The starting design was a 76-residue helical minibinder against the mRNA transport regulator MTR2 from Saccharomyces cerevisiae.

Target sequence: MNTNSNTMVMNDANQAQITATFTKKILAHLDDPDSNKLAQFVQLFNPNNCRIIFNATPFAQATVFLQMWQNQVVQTQHALTGVDYHAIPGSGTLICNVNCKVRFDESGRDKMGQDATVPIQPNNTGNRNRPNDMNKPRPLWGPYFGISLQLIIDDRIFRNDFNGVISGFNYNMVYKPEDSLLKI

Starting binder: MSDEERRERANLIRKLQIKLFAIIAEDDPERRRELARRFEEETGIDLREYVRLQAAYFKRHGRPSAALLEEFLKEI

Structure prediction before any mutation:
């Protein structure tokens, strides 16, 4: 208990809890299907200096990446499995190594319950008929992917300031189950 | 269309959209032009036509990126 003065002092246990809680907040934002909350998620990212990498593909702007995520993903469910962080001396930043797993909505429907297909060419071959799979419901959730997520975060999170604190976000699918319908 | 064919089509669309949004996100004009050229070379798809189709689809379905795509279309 660090209450011997009028100034609160963060110990290692409190910092670990704050870091883990913030990581869970990030994963909850990724899971949130409500596009109206996108601006709240974007506000966590440094608008002037943020590097986004998704499966080795760089995105120079967090807002564009997050819009892509919102358009690609009907719904996800992340489960945090571990967080390690390293404060870089004298820098005011943390490097967070996050392990988690994620499963995707593999029902085949978009957020409005419609087929999620989008035309590639003006005369695409569309679905003709043959809805024999309509009589066999598919599981909502696919199998779990293994995720490694690296974050670079401003230590202001320890002072309850979360605006613009993410300057690095490297999301890697390190395990892709063979039985998933999703091939990214 | 079989379930396998539907799955393959959906995964292709997903891969193409990831590439497109990475191009749009690129703020260096020379790098963006190179990504656009590589997209067309690798996929055989006309980028301008693809962006036009994506913008129309996103607008029709009320998706949040329709304006982003329409603005990008003016640049290409």
């Amino acid at each position: 208990m660090n209450t011997n003065s009028n100034t609160m002092v963060m110990n290692d246990a409190n910092q670990a809890q704050i870091t883990a809680t913030f990581t869970k907040k990030i994963l909850a934002h990724l899971d949130d299907p409500d596009s109206n909350k996108l601006a709240q998620f974007v506000q966590l990212f440094n608008p002037n200096n943020c590097r986004i990498i998704f499966n080795a593909t760089p995105f120079a702007q967090a807002t564009v990446f997050l819009q892509m995520w919102q358009n690609q993903v009907v719904q996800t469910q992340h489960a945090l499995t571990g967080v390690d962080y390293h404060a870089i001396p004298g820098s005011g930043t943390l490097i967070c190594n996050v392990n988690c797993k994620v499963r995707f909505d593999e029902s085949g429907r978009d957020k409005m319950g419609q087929d999620a297909t989008v035309p590639i060419q003006p005369n695409n071959t569309g679905n003709r008929n043959r809805p024999n799979d309509m009589n066999k419901p598919r599981p909502l959730w696919g199998p779990y992917f293994g995720i490694s997520l690296q974050l670079i975060i401003d230590d202001r999170i320890f002072r309850n300031d979360f605006n613009g604190v993410i300057s690095g976000f490297n999301y890697n699918m390190v395990y892709k189950p063979e039985d998933s319908l999703l091939k990214i | 269309m079989s379930d396998e064919e539907r799955r393959e089509r959906a995964n292709l669309i997903r891969k193409l959209q990831i590439k497109l949004f990475a191009i749009i996100a690129e703020d260096d004009p020379e790098r963006r032009r190179e990504l656009a050229r590589r997209f067309e070379e690798e996929t055989g798809i006309d980028l301008r036509e693809y962006v036009r189709l994506q913008a129309a689809y996103f607008k029709r379905h009320g998706r949040p990126s329709a304006a982003l795509l329409e603005e990008f279309l003016k640049e290409i």

Binder helix 1 supplied most of the interface. Its N11 hydrogen-bonded to the backbone of target L181 and K183, its R14 and Q17 met target Q72, and its I18, F21, A22, I24 and A25 covered a hydrophobic patch formed by target F59, V64 and M68. Helix 3 reached the target loop around P119, while S65 in helix 4 hydrogen-bonded to target Q67 and N71. All structures here were computed rather than measured, so every effect on binding is a prediction.

## Design 1: R14F

R14F was tried in helix 1, and modelled binding to the target rose sharply. The arginine had rested against target Q72 and L182. Phenylalanine kept those contacts and added target V73 and I184, which suggests that this largely nonpolar site suited an aromatic ring better than a charged group. Nearby, binder K15 gained contact with target I184 and a hydrogen bond to the backbone of target K183, although binder Q17 lost its bond to target Q72. This design became the running best.

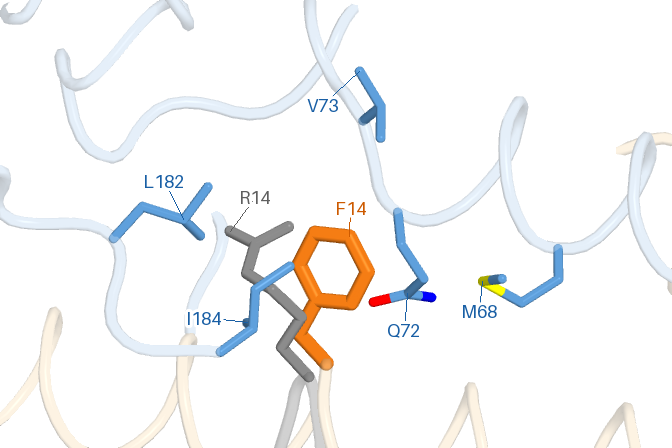
R14F among target M68, Q72, V73, L182 and I184, with the old side chain in gray, the new one in orange and target residues in blue. Only one of the repeated predictions is pictured each time, with dashes for its possible hydrogen bonds; a bond that most other predictions lack is treated as absent in the text.

## Design 2: I13E, A22G and R63Q

With I13E, A22G and R63Q applied, predicted binding was roughly maintained. In helix 1, E13 left target I120 for A116, T117 and V118, hydrogen-bonding to T117, while G22 only grazed target F59, where alanine had rested. In a binder loop, Q63 traded arginine's hydrogen bond to the backbone of target N71 for contact with target M112. The binder also shifted, and gains may have offset losses. None of these substitutions was kept.

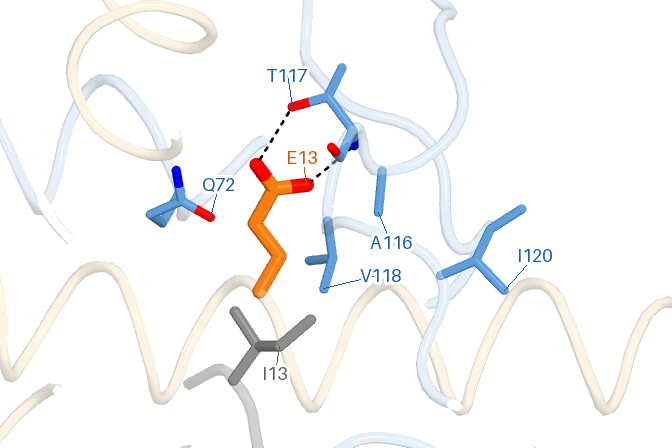
I13E with target Q72, A116, T117, V118 and I120.

## Design 3: Q17N and D27N

Following Q17N and D27N, the binder was expected to bind more tightly than the running best. The shorter amide at position 17 in helix 1 restored the hydrogen bond to target Q72. Loop residue 27 kept its bond to target Q61 while shedding a negative charge. The restored bond is a plausible cause, even though binder K15 lost its bond to target K183, but neither substitution was tested alone. Both were carried forward.

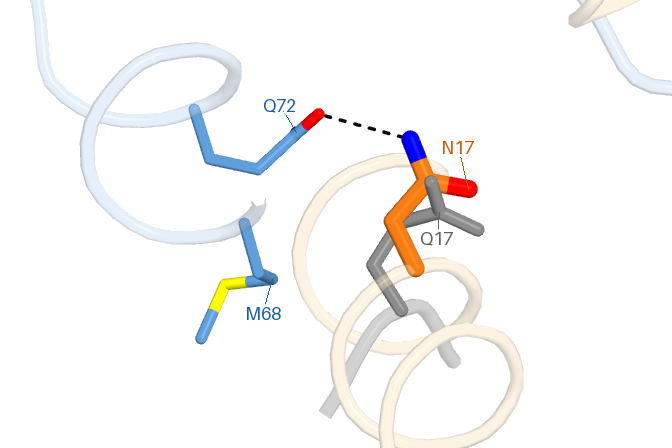
Q17N beside target M68 and Q72.

## Design 4: R6Y

Against the target, the R6Y variant was predicted to perform worse than the running best. Early in helix 1, arginine had lain close to the like-charged target R130. Tyrosine instead hydrogen-bonded to target D115 and touched target V118 and M134. That exchange looked favorable and does not explain the decline, though contacts lost elsewhere, binder F21 with target Q67 and binder Y57 with target V118, may have mattered. R6 was retained.

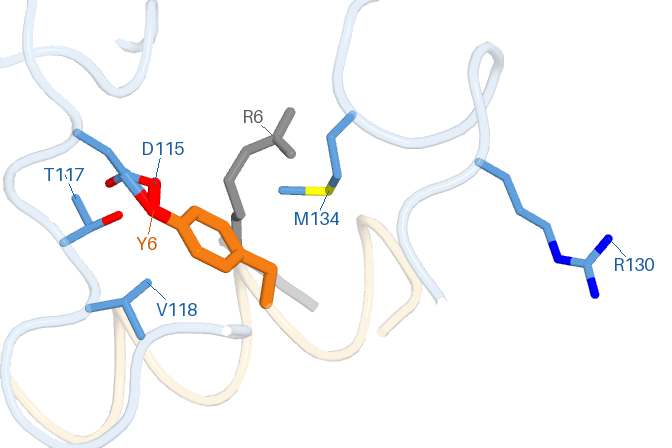
R6Y with target D115, T117, V118, R130 and M134.

## Design 5: A22F and I45L

A22F and I45L were tried together, and binding dropped in the model. In helix 1, F22 spread over target T57, P58 and F59, where alanine had met only F59. Binder loop position 45 made no lasting target contact before or after. The binder moved and its I18 lost target F59, so the ring may have been too bulky for this spot, although an indirect effect of I45L cannot be excluded. Neither was kept.

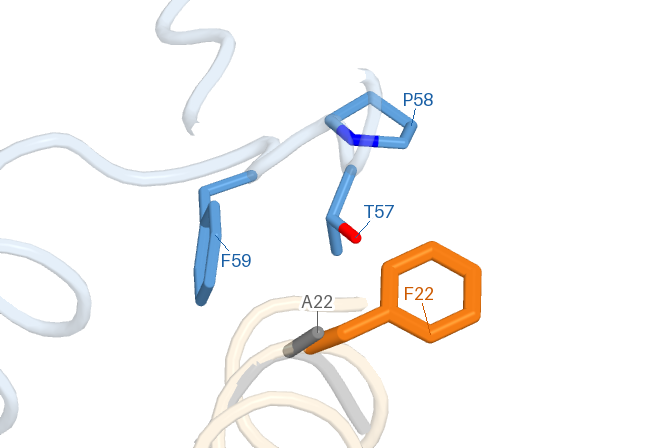
A22F beside target T57, P58 and F59.

## Design 6: A25Y, Q54I and H61N

With A25Y, Q54I and H61N applied, predicted binding was greatly reduced. Binder A25 had nestled against target F59 and V64, with a backbone hydrogen bond to target Q61. In helix 3, Q54 had brushed target V118 and P119, and H61 had hydrogen-bonded to target Q114. The variant could not be placed reliably on the target, leaving its new contacts unknown. Crowding at position 25 was a possible cause, but this design alone could not separate the substitutions. All were discarded.

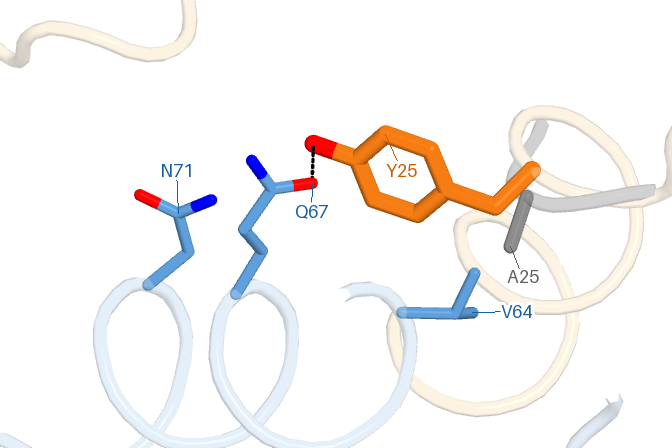
A25Y with target V64, Q67 and N71, the old binder laid onto the new pose.

## Design 7: Y57L

Following Y57L, the binder was expected to bind about as tightly as the running best. The helix 3 tyrosine had leaned on target A116 and V118, whereas leucine only skimmed target A116 and I120. Binder R6 gained a salt bridge to target D115. Either the ring contributed little or new contacts made up for it. The substitution was not kept.

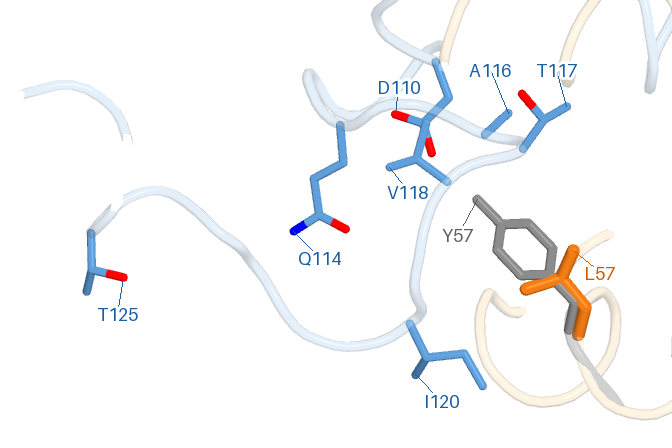
Y57L among target residues including A116, V118 and I120.

## Design 8: Y57K

Against the target, the Y57K variant was modelled as performing on par with the running best. Lysine touched target Q114 in place of A116 and V118, the binder shifted, and its R9 formed a salt bridge to target D115. Position 57 thus appeared to tolerate quite different side chains. The running best was unchanged.

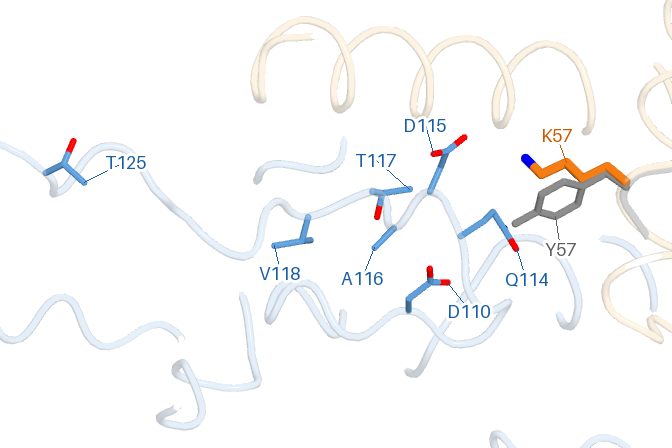
Y57K among target residues including Q114, D115, A116 and V118.

## Design 9: I24V, Y57K and F58Y

I24V, Y57K and F58Y were tried, and computed binding rose slightly. V24 in helix 1 preserved the contact with target V64. With the binder repositioned, its K57 left target A116 and V118 to lie along M112 and Q114 and form a salt bridge with D115. Binder Y58 kept phenylalanine's contact with target N71, reached target M112 and hydrogen-bonded to target Q72.

Since Y57K alone had been neutral, the small gain probably needed at least one of the other substitutions, with the new hydroxyl at position 58 a candidate. All three entered the running best.

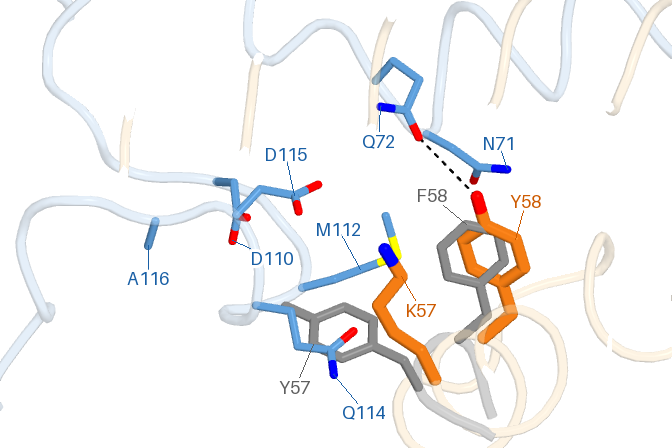
Y57K and F58Y with target residues including N71, Q72, M112, Q114 and D115.

## Design 10: N11M and K15W

With N11M and K15W applied in helix 1, predicted binding was steeply reduced. Methionine stayed near target L181 and L182 but could not reproduce asparagine's hydrogen bonds to the target backbone. Tryptophan exchanged lysine's contact with target I184 for F54, M173 and L182. The binder shifted, and its F14 lost target L182 and I184. Both the missing bonds and the added bulk may have disturbed the fit at the target's C-terminus. Neither substitution was kept.

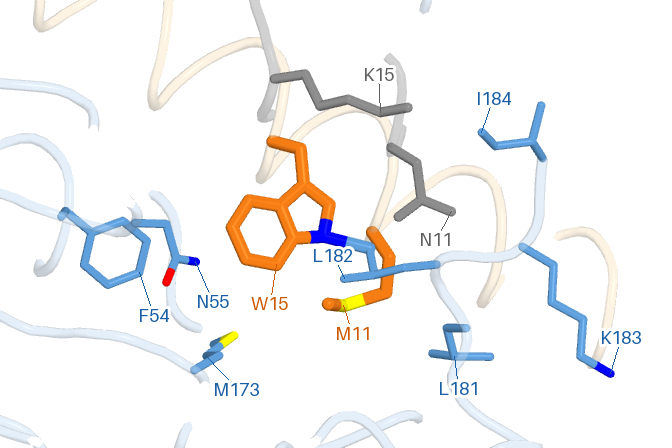
N11M and K15W with target residues including F54, M173 and L181 through I184.

## Design 11: A22G

Following A22G, the binder was predicted to hold the target about as tightly as the running best. As in design 2, alanine's contact with target F59 gave way to a faint brush with target T57, P58 and F59. The methyl group therefore seemed to add little. A22 was retained.

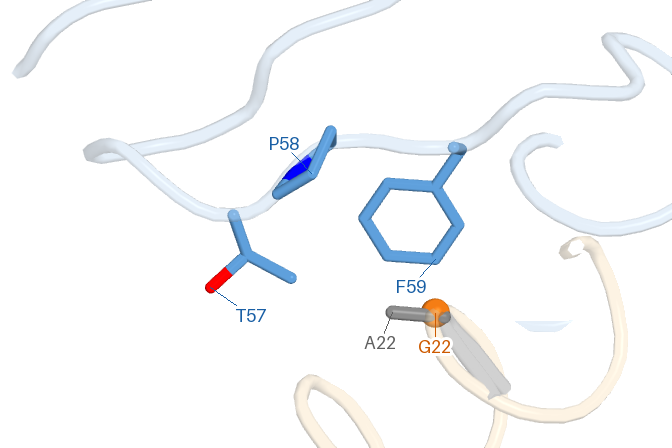
A22G beside target T57, P58 and F59.

## Design 12: F21Y and Y58F

Against the target, the variant with F21Y and Y58F performed worse than the running best in the model. In helix 1, Y21 kept target V64 and M68, added target F59 and Q67, and hydrogen-bonded to target N71. In helix 3, F58 lost target N71 and the bond to target Q72, and H61 lost its hold on target M112. Those losses may have outweighed the gains, or a hydroxyl may have been costly to bury at position 21. Both substitutions were dropped.

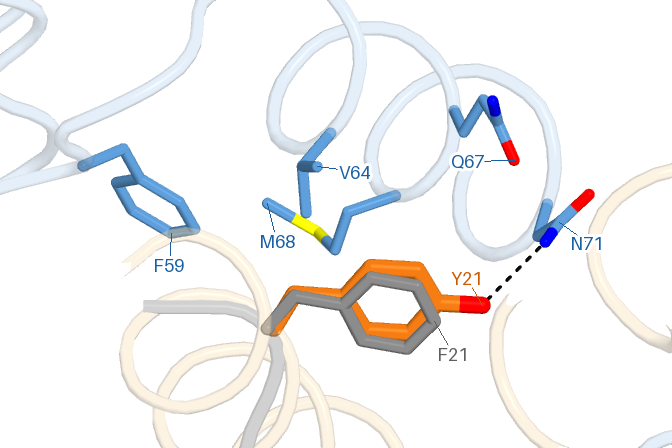
F21Y with target F59, V64, Q67, M68 and N71.

## Design 13: N11V and R63Y

N11V and R63Y were tried, and modelled binding dropped. V11 still touched target L182 and K183 but lacked the hydrogen bonds to the target backbone. Loop residue Y63 escaped arginine's like-charge pairing with target K111 and met target N71 and M112. Binder N17 also lost its bond to target Q72. As in design 10, the result hinted that N11 mattered, without isolating it. Neither substitution was kept.

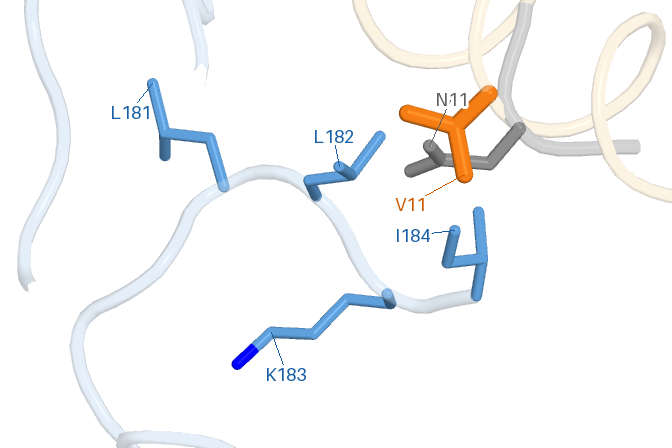
N11V beside target L181, L182, K183 and I184.

## Design 14: A25Y

With A25Y applied alone, predicted binding was severely reduced. The alanine in helix 1 had fitted against target F59 and V64 with a backbone hydrogen bond to target Q61, whereas tyrosine again left no trustworthy placement of the binder. The helix probably ran too close to the target to admit a large ring, which could also account for design 6. A25 was retained.

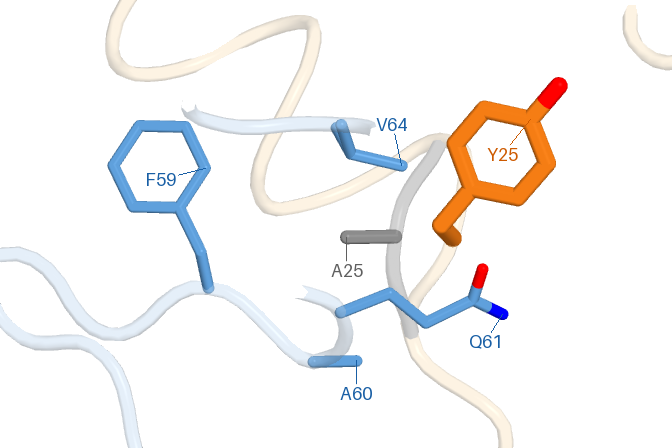
A25Y with target F59, A60, Q61 and V64.

## The final design and what MTR2 favors

Design 9 was the best overall, carrying R14F, Q17N, I24V, D27N, Y57K and F58Y. Its interface was modelled with confidence, and it was predicted to bind far better than the start.

Final binder: MSDEERRERANLIFKLNIKLFAIVAENDPERRRELARRFEEETGIDLREYVRLQAAKYKRHGRPSAALLEEFLKEI

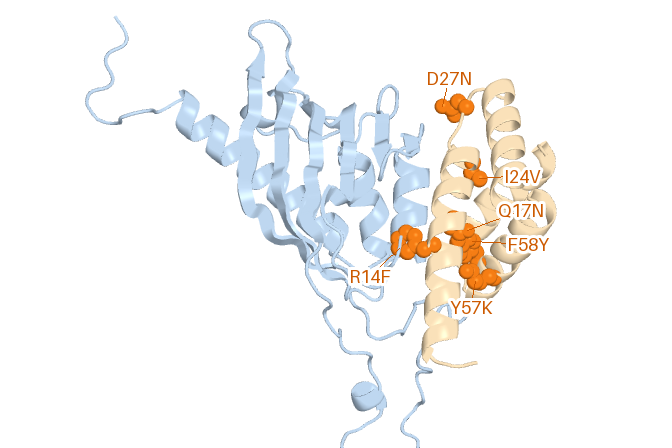
The whole final complex, with the target in pale blue, the binder in pale orange and side chains that differ from the start as orange spheres.

The predictions favor a binder anchored by helix 1. The clearest preferences are phenylalanine at position 14, against target V73, L182 and I184, and a small residue at position 25, against target F59 and V64. Nonpolar side chains at binder positions 18, 21 and 24 cover the patch around target V64 and M68. Evidence from combined substitutions also favors hydrogen-bonding side chains: binder N11 for the target's C-terminal backbone, N17 and Y58 for target Q72, and N27 for target Q61.

Binder position 57 accepts tyrosine, leucine or lysine, and position 22 accepts alanine or glycine. The predictions argue against tyrosine at binder positions 25 and 6 and, less certainly, against bulky rings at 15 or 22, a hydroxyl at 21 and nonpolar replacements for N11.